The target is a pentapeptide repeat-containing protein from a Poribacteria bacterium, possibly a single domain of it. The binder is a nanobody of 119 residues.

Target sequence: MAERPTLEQVTEWVNFERRDELLAADMTGMVMTGAELWGGNLSGLNFRDCVFSGANLFGSDMREADLRGASLVGADLHRTNLRGAIYDDKTQLPPEFPTEDRGLIHERDLPDEEPND

Starting nanobody: EVQLVESGGGLVQPGGSLRLSCAASGFSISDYWMSWVRQAPGKGLEWVSYIDPEGDDINYADSVKGRFTISRDNSKNTLYLQMNSLRAEDTASYYCARFRLYESATKVWGQGTLVTVSS

Co-folded model of the target and the binder:
Amino acid sequence: MAERPTLEQVTEWVNFERRDELLAADMTGMVMTGAELWGGNLSGLNFRDCVFSGANLFGSDMREADLRGASLVGADLHRTNLRGAIYDDKTQLPPEFPTEDRGLIHERDLPDEEPND
Amino acid sequence: EVQLVESGGGLVQPGGSLRLSCAASGFSISDYWMSWVRQAPGKGLEWVSYIDPEGDDINYADSVKGRFTISRDNSKNTLYLQMNSLRAEDTASYYCARFRLYESATKVWGQGTLVTVSS
Repeated sequence: MAERPTLEQVTEWVNFERRDELLAADMTGMVMTGAELWGGNLSGLNFRDCVFSGANLFGSDMREADLRGASLVGADLHRTNLRGAIYDDKTQLPPEFPTEDRGLIHERDLPDEEPND
Repeated sequence: EVQLVESGGGLVQPGGSLRLSCAASGFSISDYWMSWVRQAPGKGLEWVSYIDPEGDDINYADSVKGRFTISRDNSKNTLYLQMNSLRAEDTASYYCARFRLYESATKVWGQGTLVTVSS
């Protein structure tokens, strides 16, 4: 059974560049409310179903992160790099969020994916 | 070689003021975003404020807005935090940090300065 970290552990790993720990952890569905993740390298990480309400993602690198099912409502996304981040119809985004301009990719638009029935 | 050294912490009464300094050496802060972060005893890190290299993009945590002012003097290679109307919940070790957008690998932390607000 993969270990599920605490919010404090994830925050520490991000702030001190412990990517081995981040890659090994099961963070899916994690409540990240209030997390201080600013300036962090979160690229390519699996955040499916996570809740980022109130989280500080300012200036962080979230390129190619998996955000399917995640909630970003109430997160600080100023200068957050979301290019290539994957979202789906369940992902909760701030009102009128400019997914195309920010470079997010809806899962149905992924290059190798065929339409689901 | 690359260092950030905070100073100006101490014991202060509620409602009082302190000015924190963060002196940088081994690099120029003019190339970096700068931040203040705090950690209350036994608690996790709490972001306080950030400021861009030019001083044009500044933001604060809601808990300190209107009471704290971040500033930088690039010619002195120093970051400041003016803290007014201090409250017991502001008691913490205060750290400065440098970072560039999108790259946590550039992040460097100071060793902290303790602010105690007695109530």

The site combines the target's helical residues N15 and F16 with a stretch of loops. These present the aromatic W38 and F58, the glycines G39, G40 and G59, the acidic E17, E36 and D61, the basic R63 and R79, and polar residues such as N41 and N81.

All structures and binding effects here are model predictions, and experiments might show something different. Numbering runs sequentially along each chain and follows no antibody scheme. Every substitution is in the binder, and each mutant is compared with the baseline, the best design so far.

What happens with W to Y at position 33 and Y to E at position 50? Binder W33, in CDR1, rests against target F58 and R79, and Y50, in CDR2, also meets F58.

Prediction: The mutant scores below the baseline. The model cannot place it confidently, so its contacts are unknown. Shrinking one ring and swapping the other for a charge probably weakens the cover over F58.

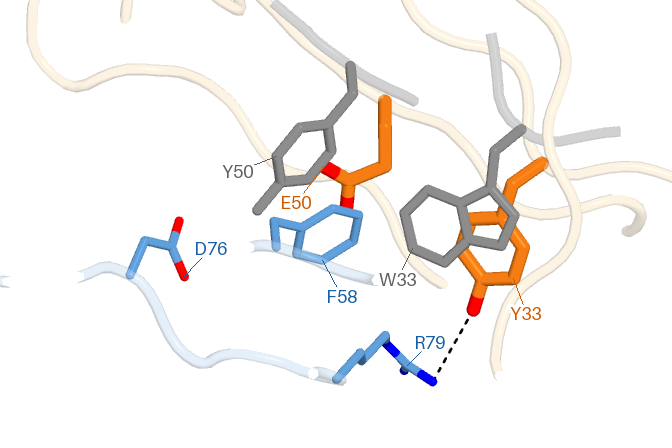
W to Y at position 33 and Y to E at position 50 near target F58, D76 and R79, with old side chains gray, new ones orange and target residues blue. Each close-up shows one of several predicted models, with close polar atoms joined by dashes; the discussion ignores those that don't recur across predictions.

How does the design respond to S to D at position 35 and L to H at position 101? Binder S35, in CDR1, touches target W38, while L101, in CDR3, lies against F58 and R79.

Prediction: This mutant is far less likely to bind, by the model, and has no reliable pose. Aspartate may be costly to bury beside W38, and histidine puts a polar ring into a largely nonpolar contact.

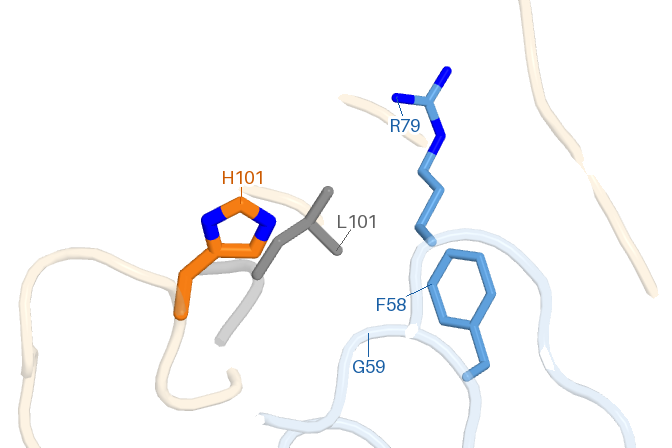
L to H at position 101, overlaid on the baseline pose, with target F58, G59 and R79.

What follows from Y to K at position 102 and K to R at position 107, both in CDR3? Binder Y102 hydrogen-bonds to the backbone of target G59 and R79 and leans on R79, T80 and N81. K107 lies on target W38, bonding to its backbone and to N15.

Prediction: It scores below the baseline, with no dependable pose. Lysine could be repelled by target R79, and arginine's broad tip may not reproduce the bonds of K107.

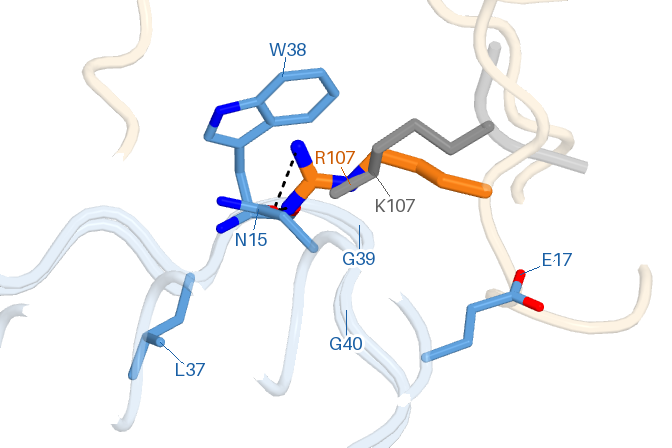
K to R at position 107, with target N15, E17, W38 and neighbors.

What about D to N at position 57 and F to Y at position 99? Binder D57, in CDR2, forms a salt bridge with target R79. F99, in CDR3, contacts both W38 and F58.

Prediction: Binding is less likely, by the model, and the placement is uncertain. Asparagine lacks the charge for a salt bridge, and tyrosine brings a hydroxyl to a nonpolar patch. Either could be responsible.

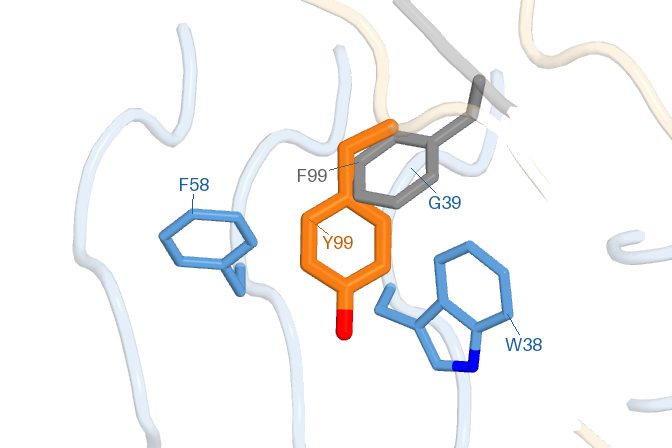
F to Y at position 99, with target W38, G39 and F58.

How do W to V at position 33 and Y to D at position 102 fare? Binder W33 covers target F58 and R79, and Y102 sits along G59 and R79 to N81.

Prediction: The pair scores below the baseline and yields no trustworthy pose. Valine probably cannot span tryptophan's contacts, and aspartate may sit poorly near backbone carbonyls.

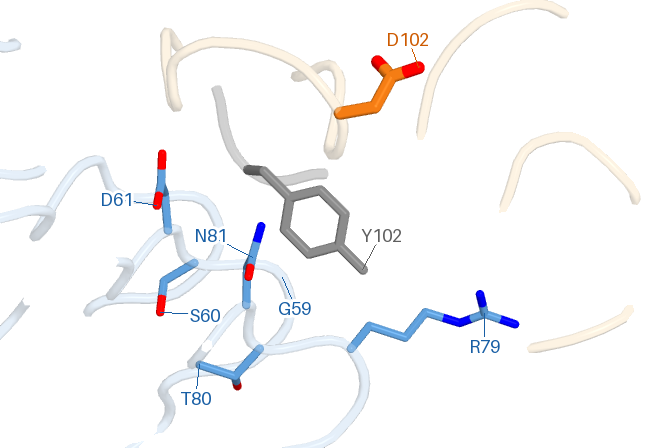
Y to D at position 102, overlaid on the baseline pose, with target G59 to D61 and R79 to N81.

What comes of D to E at position 57 and Y to S at position 102? Binder D57 pairs with target R79, while Y102 bonds to the G59 and R79 backbone and rests on R79 to N81.

Prediction: The mutant scores above the baseline and replaces it, so both substitutions carry forward. E57 keeps the salt bridge. S102 keeps both hydrogen bonds, adds one to the target N81 backbone and still touches N81. Elsewhere, binder F99 reaches G39, S104 gains a bond to N41, and W109 bonds to the N15 backbone. A small polar residue may let CDR3 settle more closely, though glutamate's longer reach could also contribute.

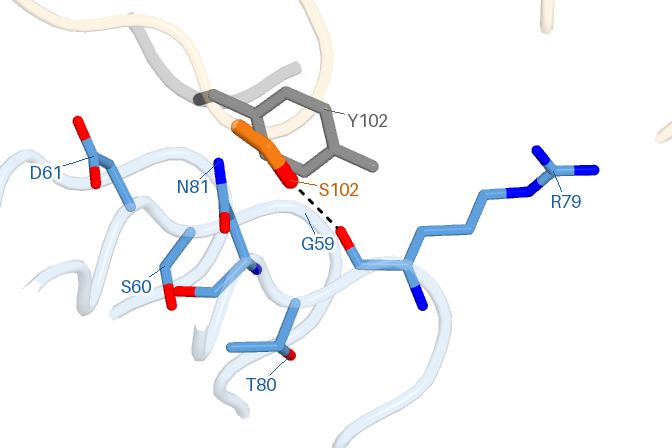
Y to S at position 102, with target G59 to D61 and R79 to N81.

What is the effect of L to F at position 101 and S to E at position 102? Binder L101 touches target F58 and R79, and S102 bonds to the backbone of G59, R79 and N81.

Prediction: By the model, this mutant is less likely to bind. F101 keeps leucine's contacts and adds G59, but E102 has no lasting contact with the target. Binder L45 picks up F16, while F99 loses G39. The lost hydrogen bonds at position 102 plausibly outweigh the added packing.

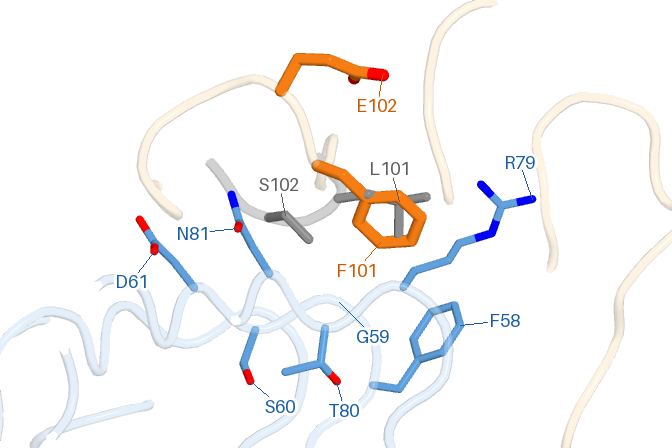
L to F at position 101 and S to E at position 102, with target F58 to D61 and R79 to N81.

Where do S to E at position 35 and S to A at position 104 lead? Binder S35 sits against target W38, and S104, in CDR3, hydrogen-bonds to N41 and D61.

Prediction: The design scores far below the baseline, and no pose is convincing. Alanine cannot make serine's side-chain bonds. Position 35 again receives an acid, which may be hard to accommodate beside W38.

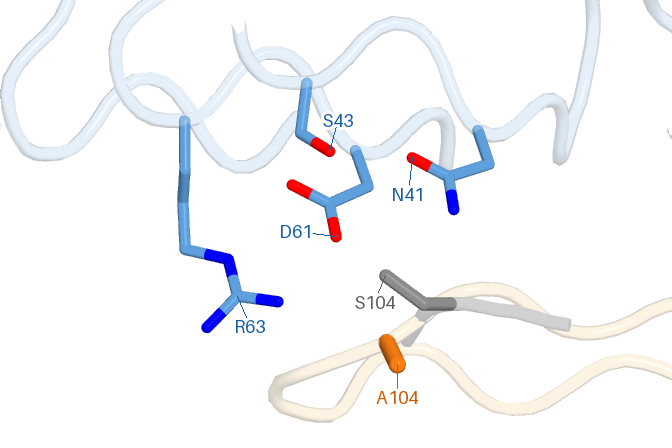
S to A at position 104, with target N41, S43, D61 and R63.

What happens with R to T at position 100 and T to H at position 106? Both lie in CDR3, where binder R100 only grazes target G59 and T106 only grazes E17.

Prediction: This mutant is more likely to bind, by the model, and becomes the baseline. The new residues remain marginal, T100 near target G39 and G59, and H106 near E17 and G39. Binder L101 gains G59 and E103 gains R63, while F99 loses G39, and S102 and S104 lose bonds to N81 and N41, respectively. These mixed shifts do not explain the gain.

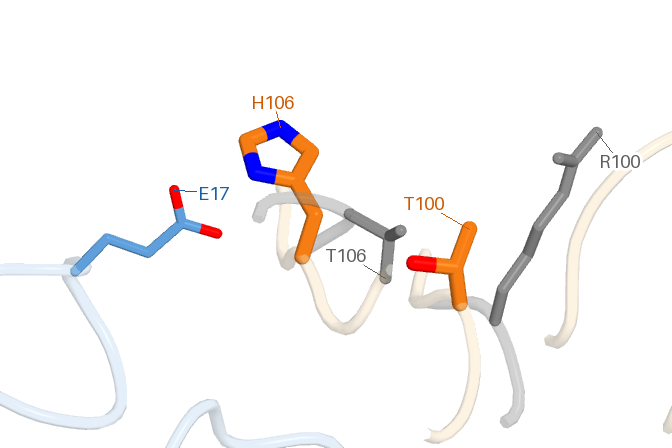
R to T at position 100 and T to H at position 106, with target E17.

How does the design take S to Y at position 35 and K to R at position 107? Binder S35 touches target W38. K107 lies over W38 and G39, bonding to N15 and the W38 backbone.

Prediction: It scores far below the baseline, without a credible pose. Tyrosine is uncharged, so size may matter at position 35 too. Arginine at 107 appears in a second losing pair, although it is never tested alone.

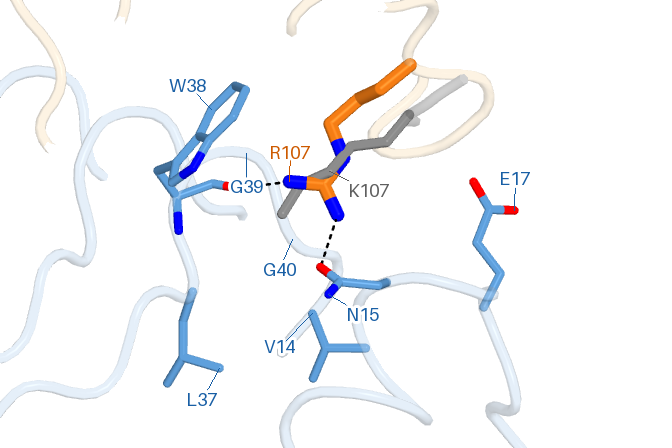
K to R at position 107, with target V14, N15, E17 and L37 to G40.

What do S to I at position 35 and Y to S at position 50 do? Binder S35 meets target W38, and Y50 meets F58.

Prediction: Binding becomes much less likely, by the model, and the pose is unresolved. Serine at 50 removes a ring from F58. Acidic, aromatic and aliphatic replacements at 35 all accompany large drops, suggesting little spare room beside W38.

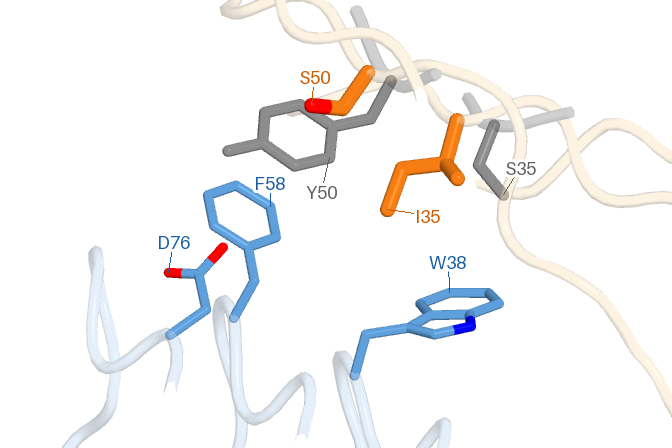
S to I at position 35 and Y to S at position 50, with target W38, F58 and D76.

What results from Y to V at position 50 and F to M at position 99? Binder Y50 rests on target F58, and F99 spans W38 and F58.

Prediction: The mutant scores below the baseline. V50 makes no steady contact, and M99 holds only W38. Binder W47 loses its backbone bond to E36, and L101 loses R79. Binder L45 gains F16, and the S102 and S104 backbones bond to N81 and D61, respectively. These gains apparently cannot offset taking two rings away from F58.

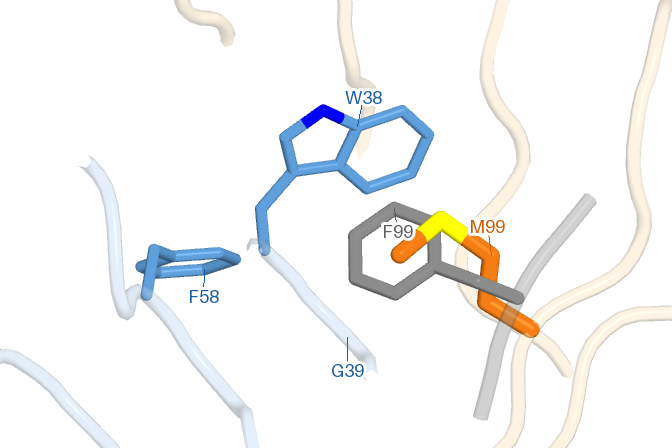
F to M at position 99, with target W38, G39 and F58.

How about W to L at position 33 and E to V at position 103? Binder W33 lies against target F58 and R79, and E103, in CDR3, touches R63.

Prediction: This pair scores far below the baseline and cannot be placed reliably. Leucine, like tyrosine and valine, offers less surface than tryptophan. Valine at 103 also removes a negative charge near R63, so the cause may be shared.

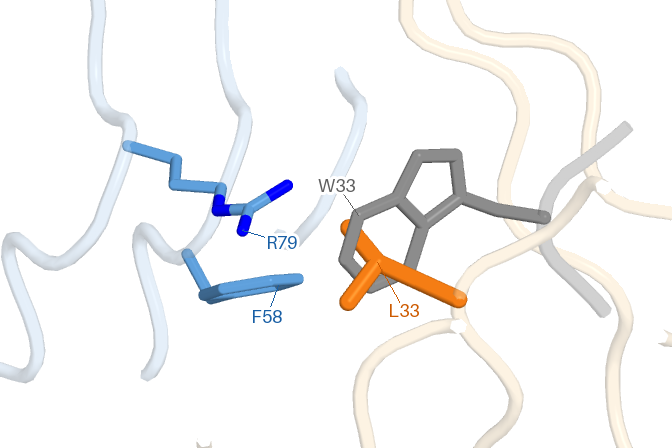
W to L at position 33, with target F58 and R79.

What follows from A to K at position 97 and A to Y at position 105, both in CDR3? Binder A97 just brushes target W38, and A105 lightly touches E17, G39 to N41, and D61.

Prediction: By the model, the mutant is far less likely to bind, and it has no settled pose. Light contact need not mean free space, and either larger side chain could crowd the interface.

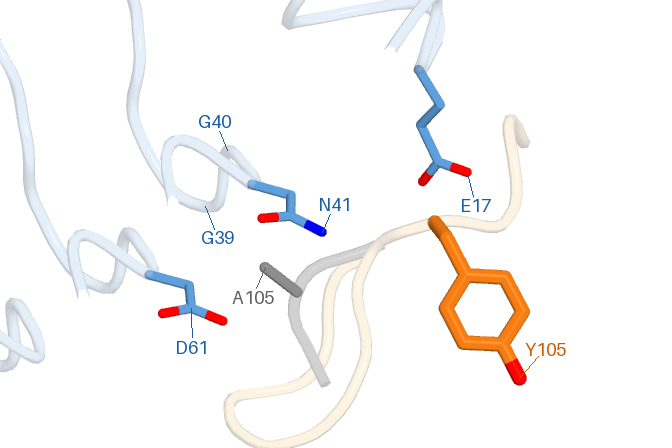
A to Y at position 105, overlaid on the baseline pose, with target E17, G39 to N41, and D61.

What is the effect of Y to I at position 50 and L to Y at position 101? Both binder residues contact target F58, and L101 also meets G59 and R79.

Prediction: The design scores far below the baseline, with its placement in doubt. Position 50 again loses its ring. At 101, tyrosine joins histidine and phenylalanine in losing pairs, hinting that rings fit poorly there.

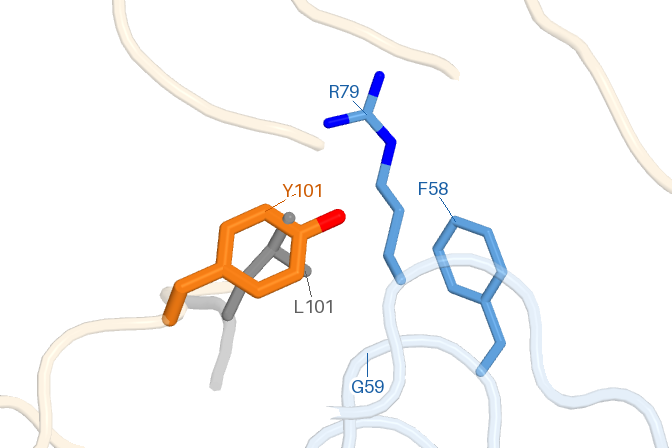
L to Y at position 101, with target F58, G59 and R79.

How do L to V at position 101 and S to Y at position 104 fare? Binder L101 touches target F58, G59 and R79, while S104 has no persistent contact in this baseline.

Prediction: The mutant scores above the baseline and takes its place. V101 keeps all of leucine's partners. Y104 lies against target E17, G40, N41 and D61, hydrogen-bonds to E17, and bonds to D61 through its own backbone. Binder E103 loses R63. Tyrosine probably helps by covering the surface around G40 while offering an acid its hydroxyl, but its share cannot be separated from valine's.

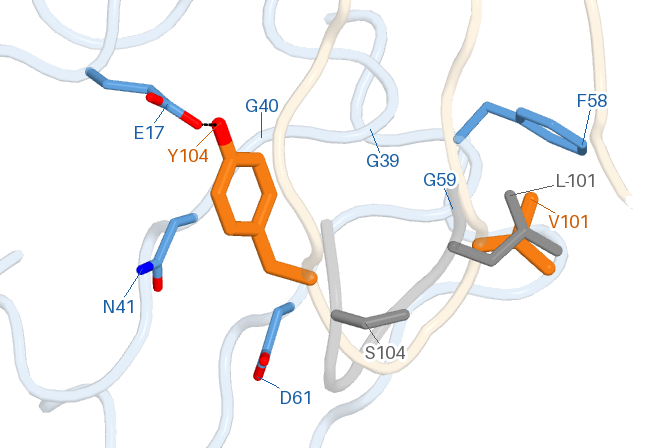
L to V at position 101 and S to Y at position 104, with target E17, G39 to N41, F58, G59 and D61.

What comes of F to T at position 99 and Y to D at position 104? Binder F99 spans target W38 and F58. Y104 covers G40 and N41 and bonds to E17 and D61.

Prediction: Binding is far less likely, by the model, and no clear pose emerges. Threonine probably cannot bridge the two target rings, and aspartate would bring a negative charge near two acids.

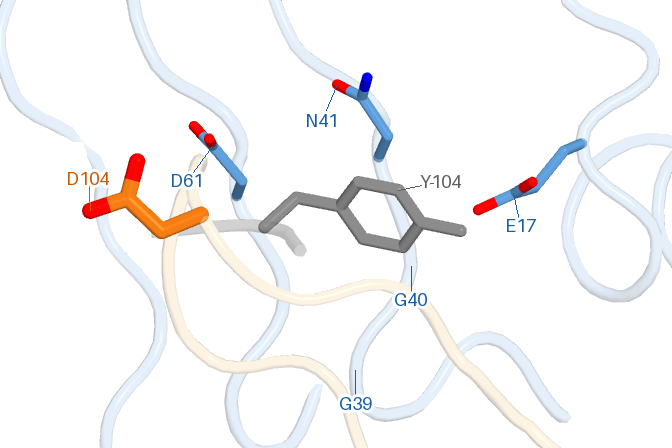
Y to D at position 104, overlaid on the baseline pose, with target E17, G39 to N41, and D61.

What happens with H to F at position 106 and K to L at position 107? In this baseline, binder H106 touches and hydrogen-bonds to target E17. K107 lies on W38 and bonds to its backbone and to N15.

Prediction: The mutant scores far below the baseline and lacks a reliable pose. Neither new side chain can hydrogen-bond, which likely leaves those polar target groups without partners.

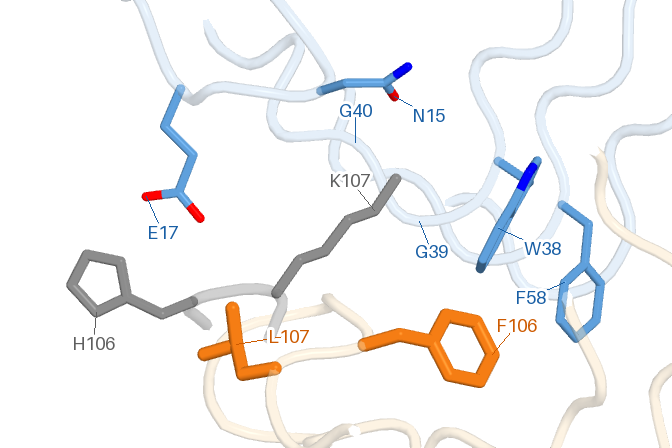
H to F at position 106 and K to L at position 107, with target N15, E17, W38 to G40, and F58.

The best design overall is the mutant that introduces V101 and Y104, and it also carries E57, T100, S102 and H106. It scores far above the starting nanobody, and its predicted interface is moderately confident.

Final nanobody: EVQLVESGGGLVQPGGSLRLSCAASGFSISDYWMSWVRQAPGKGLEWVSYIDPEGDEINYADSVKGRFTISRDNSKNTLYLQMNSLRAEDTASYYCARFTVSEYAHKVWGQGTLVTVSS

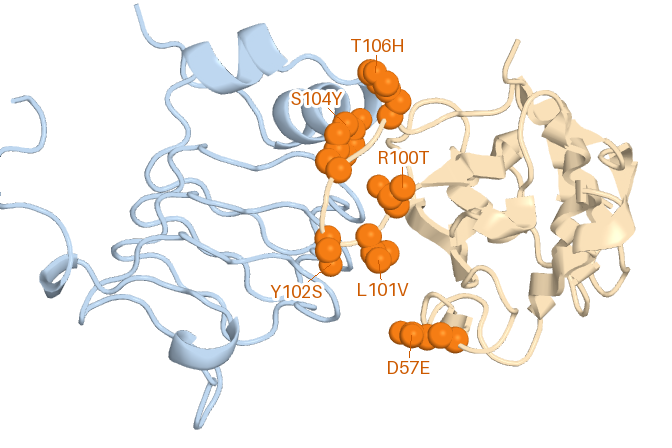
The whole final complex, with the target pale blue, the binder pale orange and side chains that differ from the start as orange spheres.

Because substitutions come in pairs, the preference at any one position is an inference. The predictions favor a binder that encloses the target's two central rings. Around target F58, that means aromatic W33, Y50 and F99, with a modest aliphatic residue at 101. Around W38, it means F99, a small S35 and the framework residues V37, W47 and W109, with L45 and W109 covering target N15 and F16.

At the polar edges, the predictions favor an acid at binder position 57 for target R79, and serine at 102 for the G59 and R79 backbone. Y104 and H106 supply hydrogen bonds to target E17, and K107 supplies them to N15 and the W38 backbone. The model disfavors mutants that enlarge positions 35, 97 or 105, shrink the rings at 33, 50 or 99, put a ring at 101, place a charge at 102 or an acid at 104, or replace K107.